# A nanobody against a Tessaracoccus DUF4440 protein

The target was a DUF4440 domain-containing protein from Tessaracoccus.

Target sequence: MDKASGQDVVRLEKELLTSPTRANAARLELLFHPEFTEVGRSGRLWSRKQIIAGLLSEDEWPKVATEDWNVQELSHKVVMVTYQARQGLRVSRHVSIWIRGKAGLQLRYHHATIVPDVALSR

Starting nanobody, numbered sequentially along its chain: QVQLVESGGGLVRPGGSLRLSCAASGSWFGELVTGWYRQAPGKQRELVARIMGPDGTVYADSVKGRFTISRDNAKNAVYLQMNSLKPEDTAVYYCNAARDWSIYGEYWGQGTQVTVSS

In silico complex, binder last:
């Protein structure tokens, strides 16, 4: 996968972090693969239907800082992206699998894990 | 948007008990990962207890066996029962909630003071 394809996946992942897309049903339906599933920060498994409904139920959310982005092309049509997300004192690590199909890139799988709370330096 | 309001803090002698409550309003509470954090003066905020949907609880080692987190989804509330309190438990206690999925709103209460002293 070339650099442009990797940058597209990171851009799409970050788009899902924003309130406009998270509140846009048509856009969410386009970005989520029909077989999408997610493991949440608690270890619970969430279906595509549950995730889209959950996102559309959000009124407002704070910005999330992201760092440590890594993109790996696992095959011609499969891209894995990993990163760390920080929201206040809570930190989580994430992995997403994006699938390239005829309709473009779609999110096939997402997994979030809480990083154990660490003392903040002063 | 979820708003969190803590109550139940106060002054208690060593060995005593307190029950903290956190009432949530706004969005669907049952899909939140909720918990309690505390921050003593000059110290960093630390996890005390977390409850994750229907599936379980996590406690800091320093409070295991003395503190119990519980949740009432019908009342949109989370509780922290604190027994056998020690001076080291003195801190501002914060209710925290976050959505479990993907990328997240995180919510904090204003905090409630717990003071354990003679």
């Amino acid at each position: 996968m070339d650099k442009a394809s990797g940058q597209d996946v990171v851009r799409l992942e970050k788009e899902l972090l924003t309130s406009p897309t998270r509140a846009n049903a048509a856009r969410l339906e386009l970005l989520f693969h029909p077989e999408f599933t997610e493991v949440g920060r608690s270890g619970r498994l969430w279906s595509r239907k549950q995730i889209i409904a959950g996102l559309l139920s959000e009124d407002e959310w704070p910005k999330v800082a992201t760092e440590d982005w890594n993109v790996q092309e696992l095959s011609h049509k499969v891209v894995m992206v990993t990163y760390q997300a920080r929201q206040g004192l809570r930190v989580s690590r994430h992995v997403s699998i994006w699938i390239r199909g005829k309709a473009g890139l779609q999110l096939r799988y997402h997994h979030a894990t809480i990083v154990p709370d660490v003392a903040l330096s002063r | 948007q979820v708003q969190l309001v803590e109550s139940g803090g106060g002054l208690v002698r060593p060995g005593g008990s307190l029950r903290l409550s956190c009432a949530a309003s706004g969005s669907w509470f049952g899909e939140l990962v909720t918990g309690w954090y505390r921050q003593a003066p000059g110290k960093q905020r630390e996890l005390v207890a977390r409850i994750m949907g229907p599936d379980g609880t996590v406690y800091a080692d320093s409070v295991k066996g003395r503190f119990t987190i519980s949740r009432d989804n019908a009342k949109n509330a989370v509780y922290l029962q604190m027994n056998s309190l020690k001076p080291e438990d003195t801190a501002v206690y914060y209710c925290n909630a976050a959505r479990d999925w993907s990328i997240y709103g995180e919510y904090w209460g204003q905090g409630t003071q717990v003071t354990v002293s003679s």

All structures and binding effects here were computed, not measured, and may be mistaken.

## The CDR2 and CDR3 loops

The first variant, Met52Ile with Ser102Arg, was predicted to bind about as well as the starting design, which remained the baseline. Binder position 52 moved from target Ser42 to Ile114. Ser102 had offered only a backbone hydrogen bond to target Glu38, whereas arginine also reached Glu13 and His110. Binder Tyr104 lost contacts, possibly offsetting these additions.

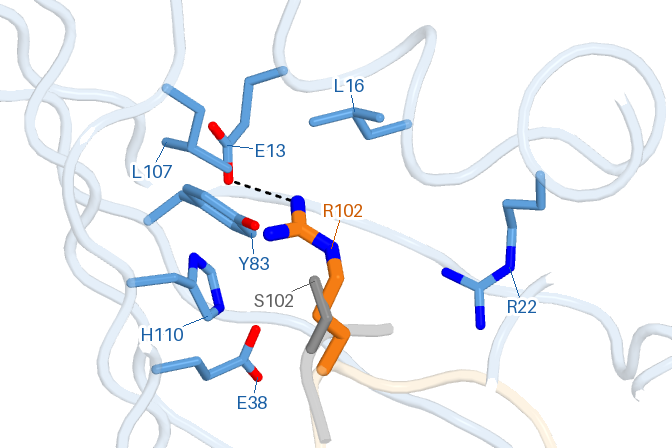
Ser102Arg near target Glu13, Glu38 and His110, with the old side chain gray, the new one orange and target residues blue. Dashes in these pictures mark polar contacts in a single prediction; the text counts only contacts that most of the models share.

The predicted effect of Asp55Phe with Ile103Val was neutral. Asp55 had no lasting partner, while phenylalanine lay against target Ser42 and Gly43. Valine turned toward the hydrophobic target residues Leu17 and Val64, keeping a backbone bond to isoleucine's former neighbor, Arg22. Neither swap was kept.

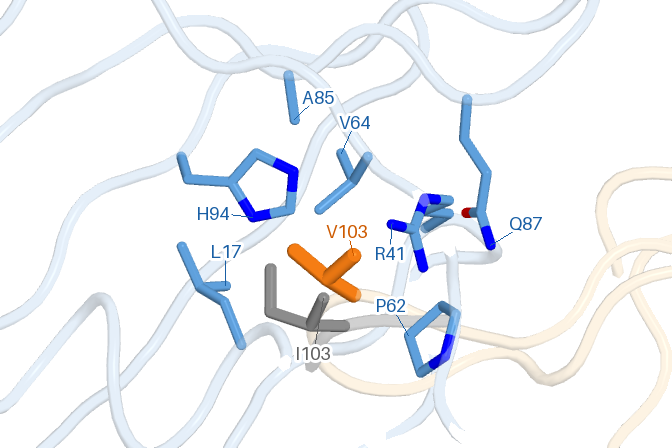
Ile103Val among target Leu17, Val64 and Gln87.

## CDR3 and the target's Gly40 to Trp46 segment

Introduced into the baseline, Asp100Glu with Ile103His produced a predicted loss in binding. Binder Asp100 had hydrogen-bonded to the backbone of target Arg41 and Ser42 and to the Ser42 and Trp46 side chains. Glutamate keeps the charge but may be too long for this network, although histidine could also have contributed. The variant could not be placed reliably.

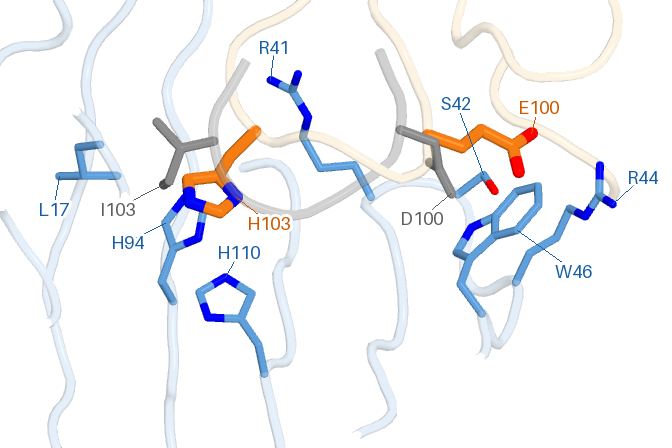
Asp100Glu and Ile103His with target Leu17, Arg41, Ser42 and Trp46.

For Arg50Ile with Asp100Thr, the computed outcome was strongly negative. Isoleucine cannot reproduce binder Arg50's salt bridge to target Asp117, and threonine lacks Asp100's carboxylate. No dependable complex emerged to separate these effects.

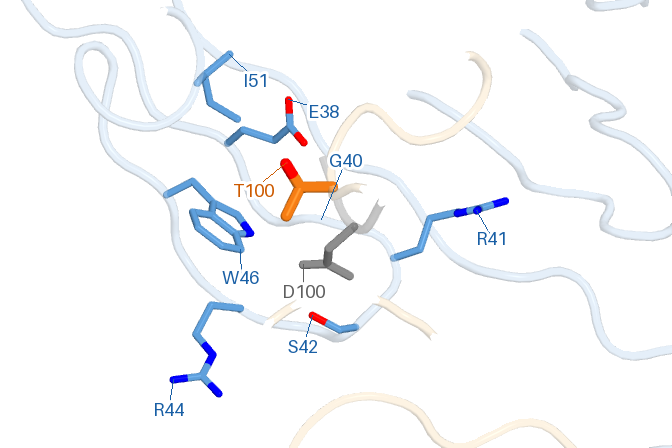
Asp100Thr near target Arg41, Ser42 and Trp46.

The Tyr104Glu and Tyr107Asn variant was expected to bind less tightly than the baseline. Binder Tyr104 had rested against target Arg41 and His94, while Tyr107 had no steady contact. An acid may be unwelcome at 104, but the binding geometry was too uncertain to tell.

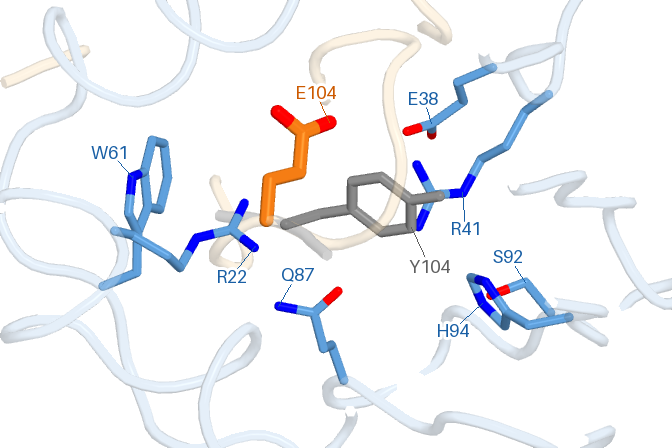
Tyr104Glu near target Arg41, Gln87 and His94.

The predicted effect of Ser102Arg alone was neutral. Arginine again formed a salt bridge with target Glu13 and a hydrogen bond with His110, but binder Arg45, Leu47 and Tyr104 gave up contacts. A well-matched charge was apparently insufficient in this loop.

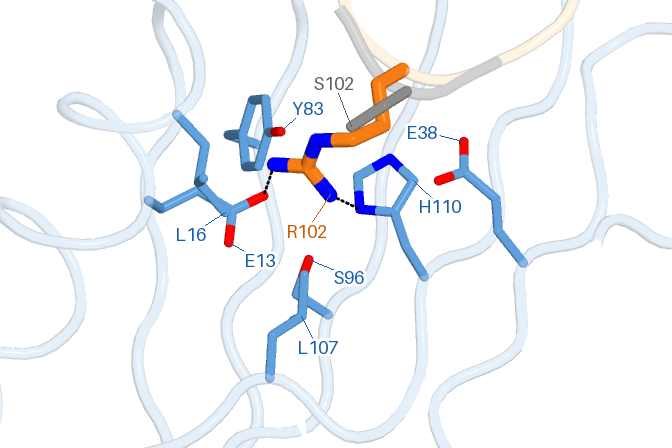
Ser102Arg with target Glu13, Glu38 and His110.

Introduced alone, Ile103Val produced no net change in predicted binding. The smaller side chain exchanged target Arg22 for Leu17, Val64 and Gln87, while binder Tyr104 left target His94. The site seemed to accept either branched hydrophobic residue.

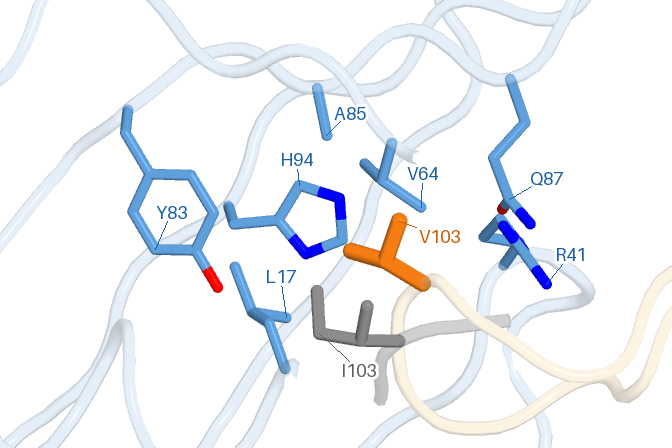
Ile103Val with target Leu17, Val64 and Gln87.

Asp100Gln with Trp101Lys gave a strongly negative computed outcome and no trustworthy placement. Binder Trp101 had covered target Trp46, Ile51 and Gly54, a nonpolar patch poorly suited to lysine. Glutamine simultaneously lengthened position 100 and removed its charge.

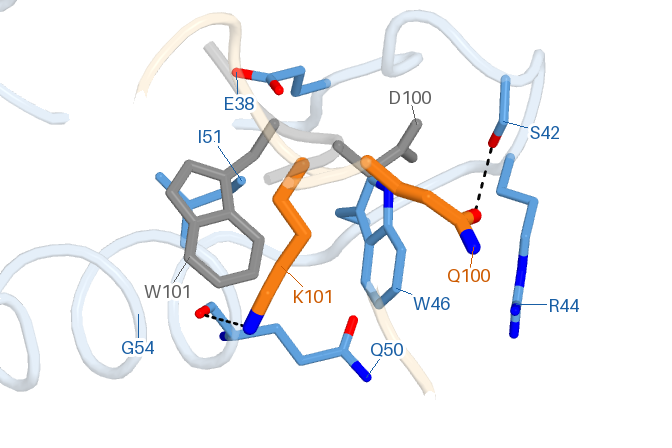
Asp100Gln and Trp101Lys near target Ser42, Trp46 and Ile51.

The Asn96Gln and Asp100Asn variant was expected to bind far less tightly, and its orientation was unresolved. Binder Asn96 had only grazed target Arg90. Asparagine at 100 nearly preserves aspartate's shape but replaces an accepting oxygen with a donor group, suggesting that the carboxylate mattered, though neither swap was isolated.

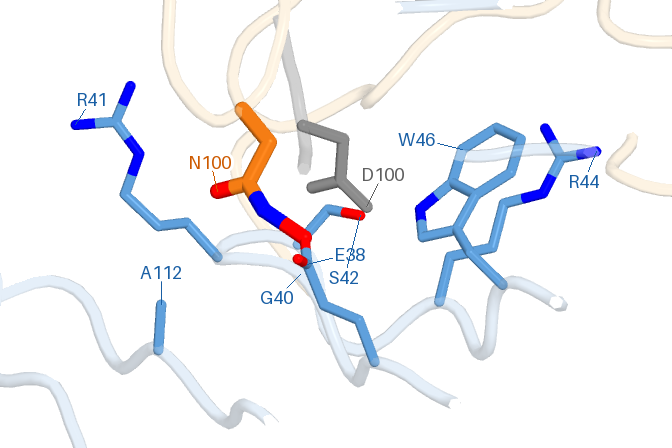
Asp100Asn near target Arg41, Ser42 and Trp46.

The predicted effect of Asp100Leu with Tyr104Phe was strongly negative, with no credible docking. Phenylalanine retained the ring at 104, whereas leucine's side chain can make none of aspartate's hydrogen bonds, making it the likelier cause.

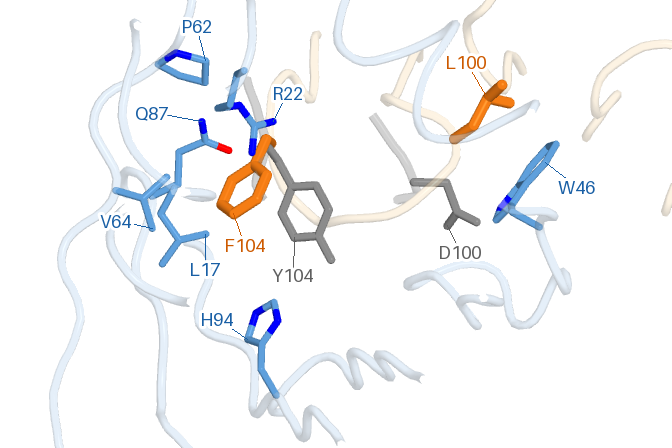
Tyr104Phe and Asp100Leu with target Trp46, Gln87 and His94.

Introduced by itself, Asp100Phe produced a large predicted loss and left the complex ill defined. Here position 100 alone was responsible. Together with the earlier swaps, this suggested that the hydrogen-bond donors around target Ser42 need a short, negatively charged partner.

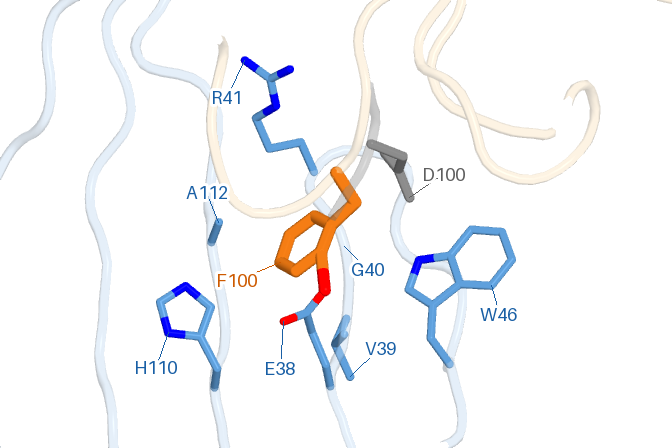
Asp100Phe near target Gly40, Arg41 and Trp46.

## Around target Arg41 and Arg90

The computed outcome of Val33Lys was negative. Binder Val33, in CDR1, had just brushed target Ser42. Lysine would bring a positive charge near target Arg41 and Arg90, but without a reliable structure, repulsion remained a conjecture.

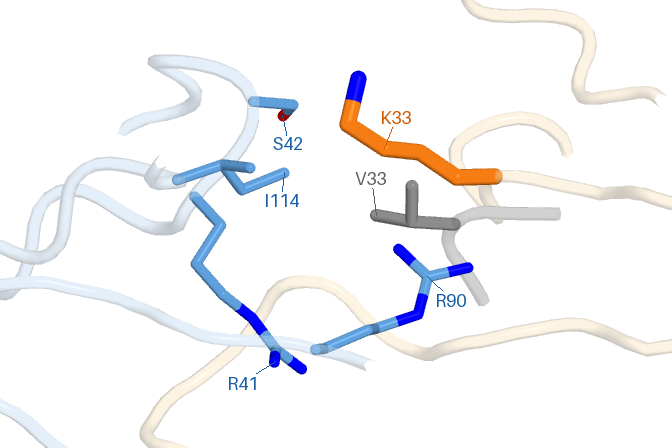
Val33Lys near target Arg41, Ser42 and Arg90.

The Ala98Arg and Ile103Val variant was expected to bind less tightly, and had no well-defined position on the target. Since Ile103Val alone had been neutral, suspicion fell on Arg98. Alanine had lightly touched target Arg41 and Arg90, where a long cation could be crowded or repelled.

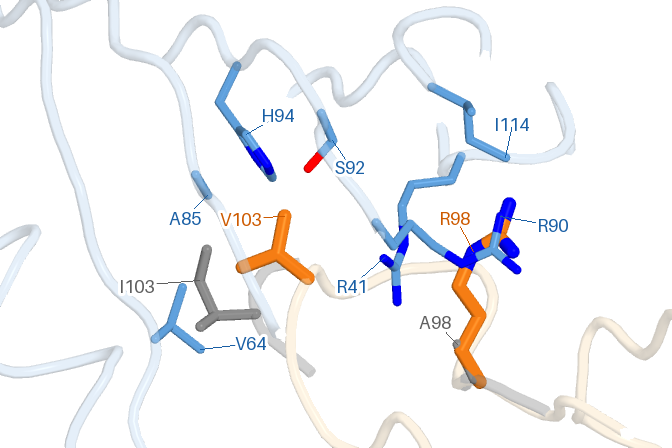
Ile103Val and Ala98Arg, laid onto the earlier design's pose, with target Arg41, Val64 and Arg90.

## The CDR3 tip and the CDR2 flank

The predicted effect of Ser102Arg with Tyr104Gly was positive, and this variant became the baseline. Arginine engaged target Glu13, Leu16 and His110. Glycine gave up tyrosine's contacts with target Arg41 and His94 but kept the backbone bond to Gln87. The binder shifted, and its Gly30 bonded to target Arg44. Because Ser102Arg alone had been neutral, removing the ring probably helped the loop settle, independently or together with arginine.

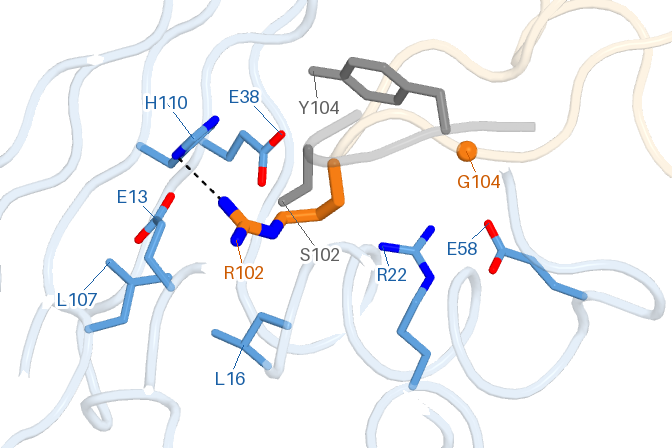
Ser102Arg and Tyr104Gly with target Glu13, Glu38 and His110.

Introduced into this baseline, Val58Glu with Ile103Val produced a predicted gain, and both were kept. Binder Val58 had lacked a regular partner, but glutamate met target Pro116 and hydrogen-bonded to the Asp117 backbone, despite the nearby like charge. Val103 retained target Leu17, Val64 and Gln87, released Ala85 and His94, and added a backbone bond to Arg22. Its earlier neutrality pointed toward binder Glu58, but the loop had since changed, so credit remained uncertain.

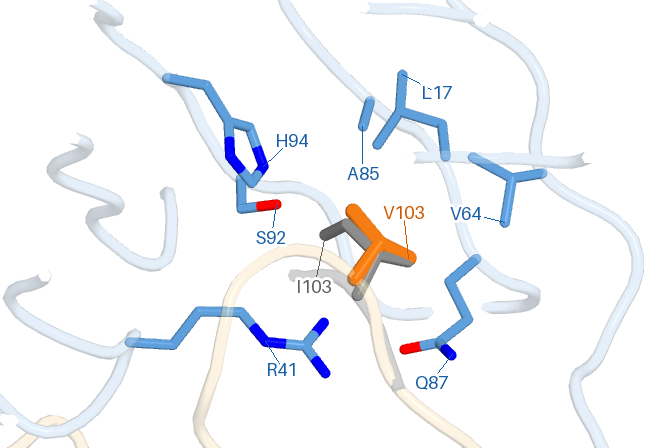
Ile103Val among target Leu17, Val64, Ala85 and Gln87.

The computed outcome of Met52Ile was positive, making it the next baseline. Methionine had touched target Ile114 and Pro116, while isoleucine touched only Ile114, and binder Arg50 gained a bond to the target Leu89 backbone. A stiffer hydrophobic side chain may have fitted better, although the contacts did not clearly explain the gain.

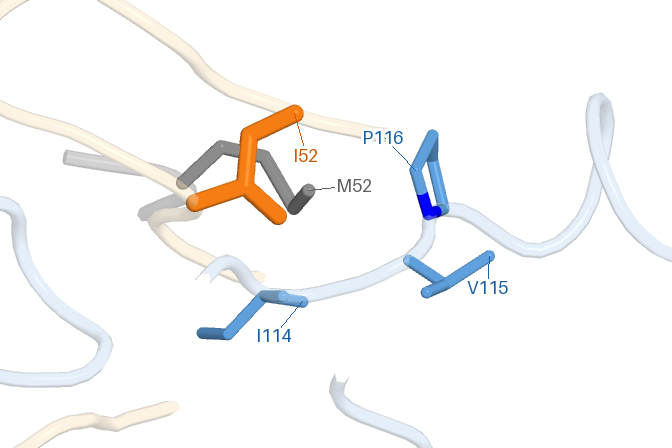
Met52Ile beside target Ile114, Val115 and Pro116.

## The rim of the interface

The Gly56Arg and Ala98Glu variant was expected to bind far less tightly than the baseline. Arginine only skimmed target Ile114 and Pro116, where glycine had no stable contact. Glutamate formed salt bridges with target Arg41 and Arg90, but binder Val33 lost contact with both. As with Ala98Arg, bulk at 98 may have been the difficulty, though losing a flexible glycine could also have mattered.

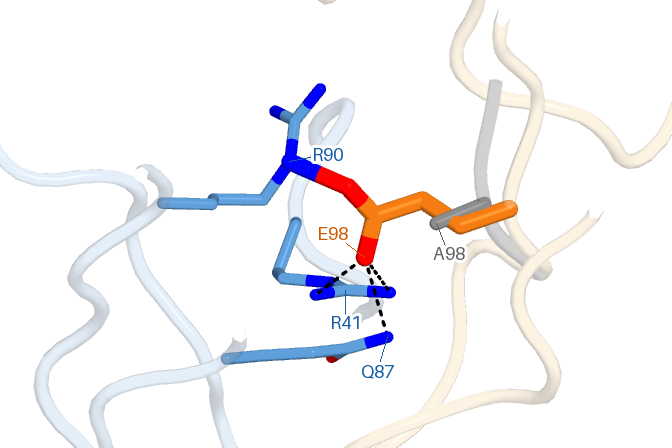
Ala98Glu with target Arg41, Gln87 and Arg90.

The predicted effect of Arg50Phe with Trp101Phe was strongly negative. Phe50 lost the salt bridge to target Asp117 and the bond to Leu89, and scarcely reached Ile114. Phe101 still covered target Trp46, Ile51 and Gly54, but lacked tryptophan's hydrogen bond to target Glu58. Either polar loss could have contributed.

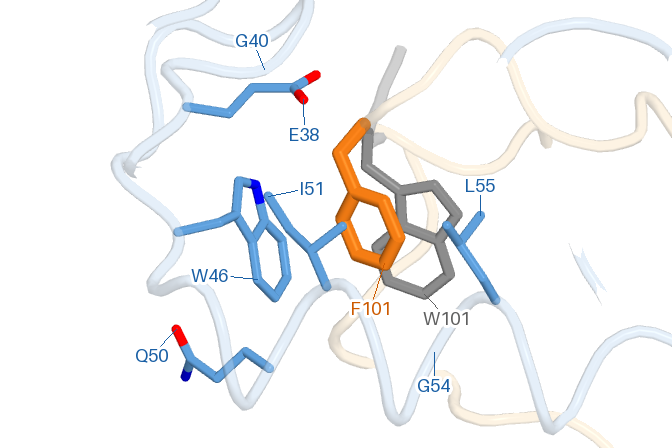
Trp101Phe against target Trp46, Ile51 and Gly54.

Introduced into the baseline, Gly30Ala with Gly53Ser produced a predicted loss. Position 30 kept its backbone bond to target Arg44, and 53 its faint contact with Ser42. Binder Arg50 approached the like-charged target Arg90, and binder Val33 left target Ile114. These modest changes explained little, but the loops may have needed glycine's flexibility.

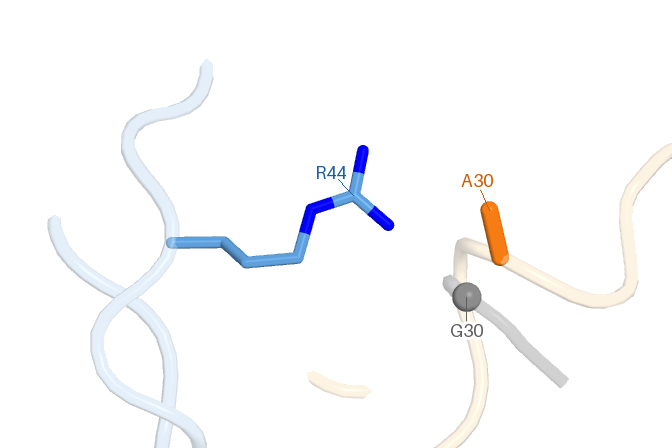
Gly30Ala beside target Arg44.

## The interface as a whole

The best design carried Met52Ile, Val58Glu, Ser102Arg, Ile103Val and Tyr104Gly. It was predicted to bind far better than the starting nanobody, with moderate confidence in the modelled interface.

Final sequence: QVQLVESGGGLVRPGGSLRLSCAASGSWFGELVTGWYRQAPGKQRELVARIIGPDGTEYADSVKGRFTISRDNAKNAVYLQMNSLKPEDTAVYYCNAARDWRVGGEYWGQGTQVTVSS

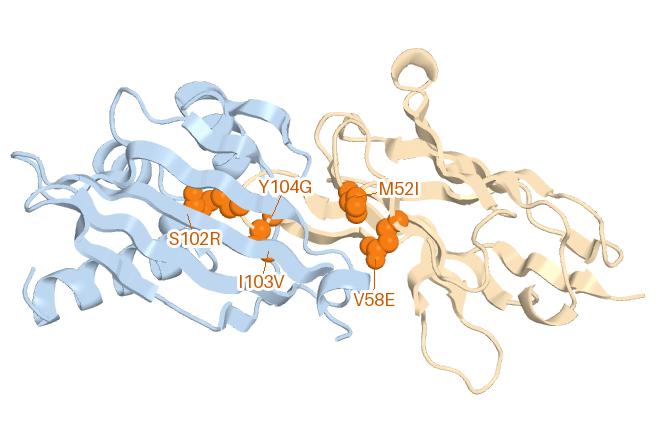
The final complex, with the target pale blue, the binder pale orange and side chains that differ from the start as orange spheres.

The predictions favored an interface centered on CDR3, with aspartate at binder position 100 bonding to target Arg41, Ser42 and Trp46, and tryptophan at 101 covering target Trp46 and Ile51. They favored arginine at 102, facing target Glu13 and Glu38, when paired with glycine at 104, and a branched hydrophobic residue at 103 beside target Val64. In CDR2, the preferred combination was arginine at 50 for target Asp117, isoleucine at 52 for Ile114, and glutamate at 58 for the Asp117 backbone.

The predictions argued against replacing Asp100 and against lysine at 33. Less directly, since those swaps came in pairs, they disfavored long charged side chains at 98, nonpolar residues at 50, and replacing Trp101 or the glycines at 30, 53 and 56. New salt bridges alone did not ensure better predicted binding.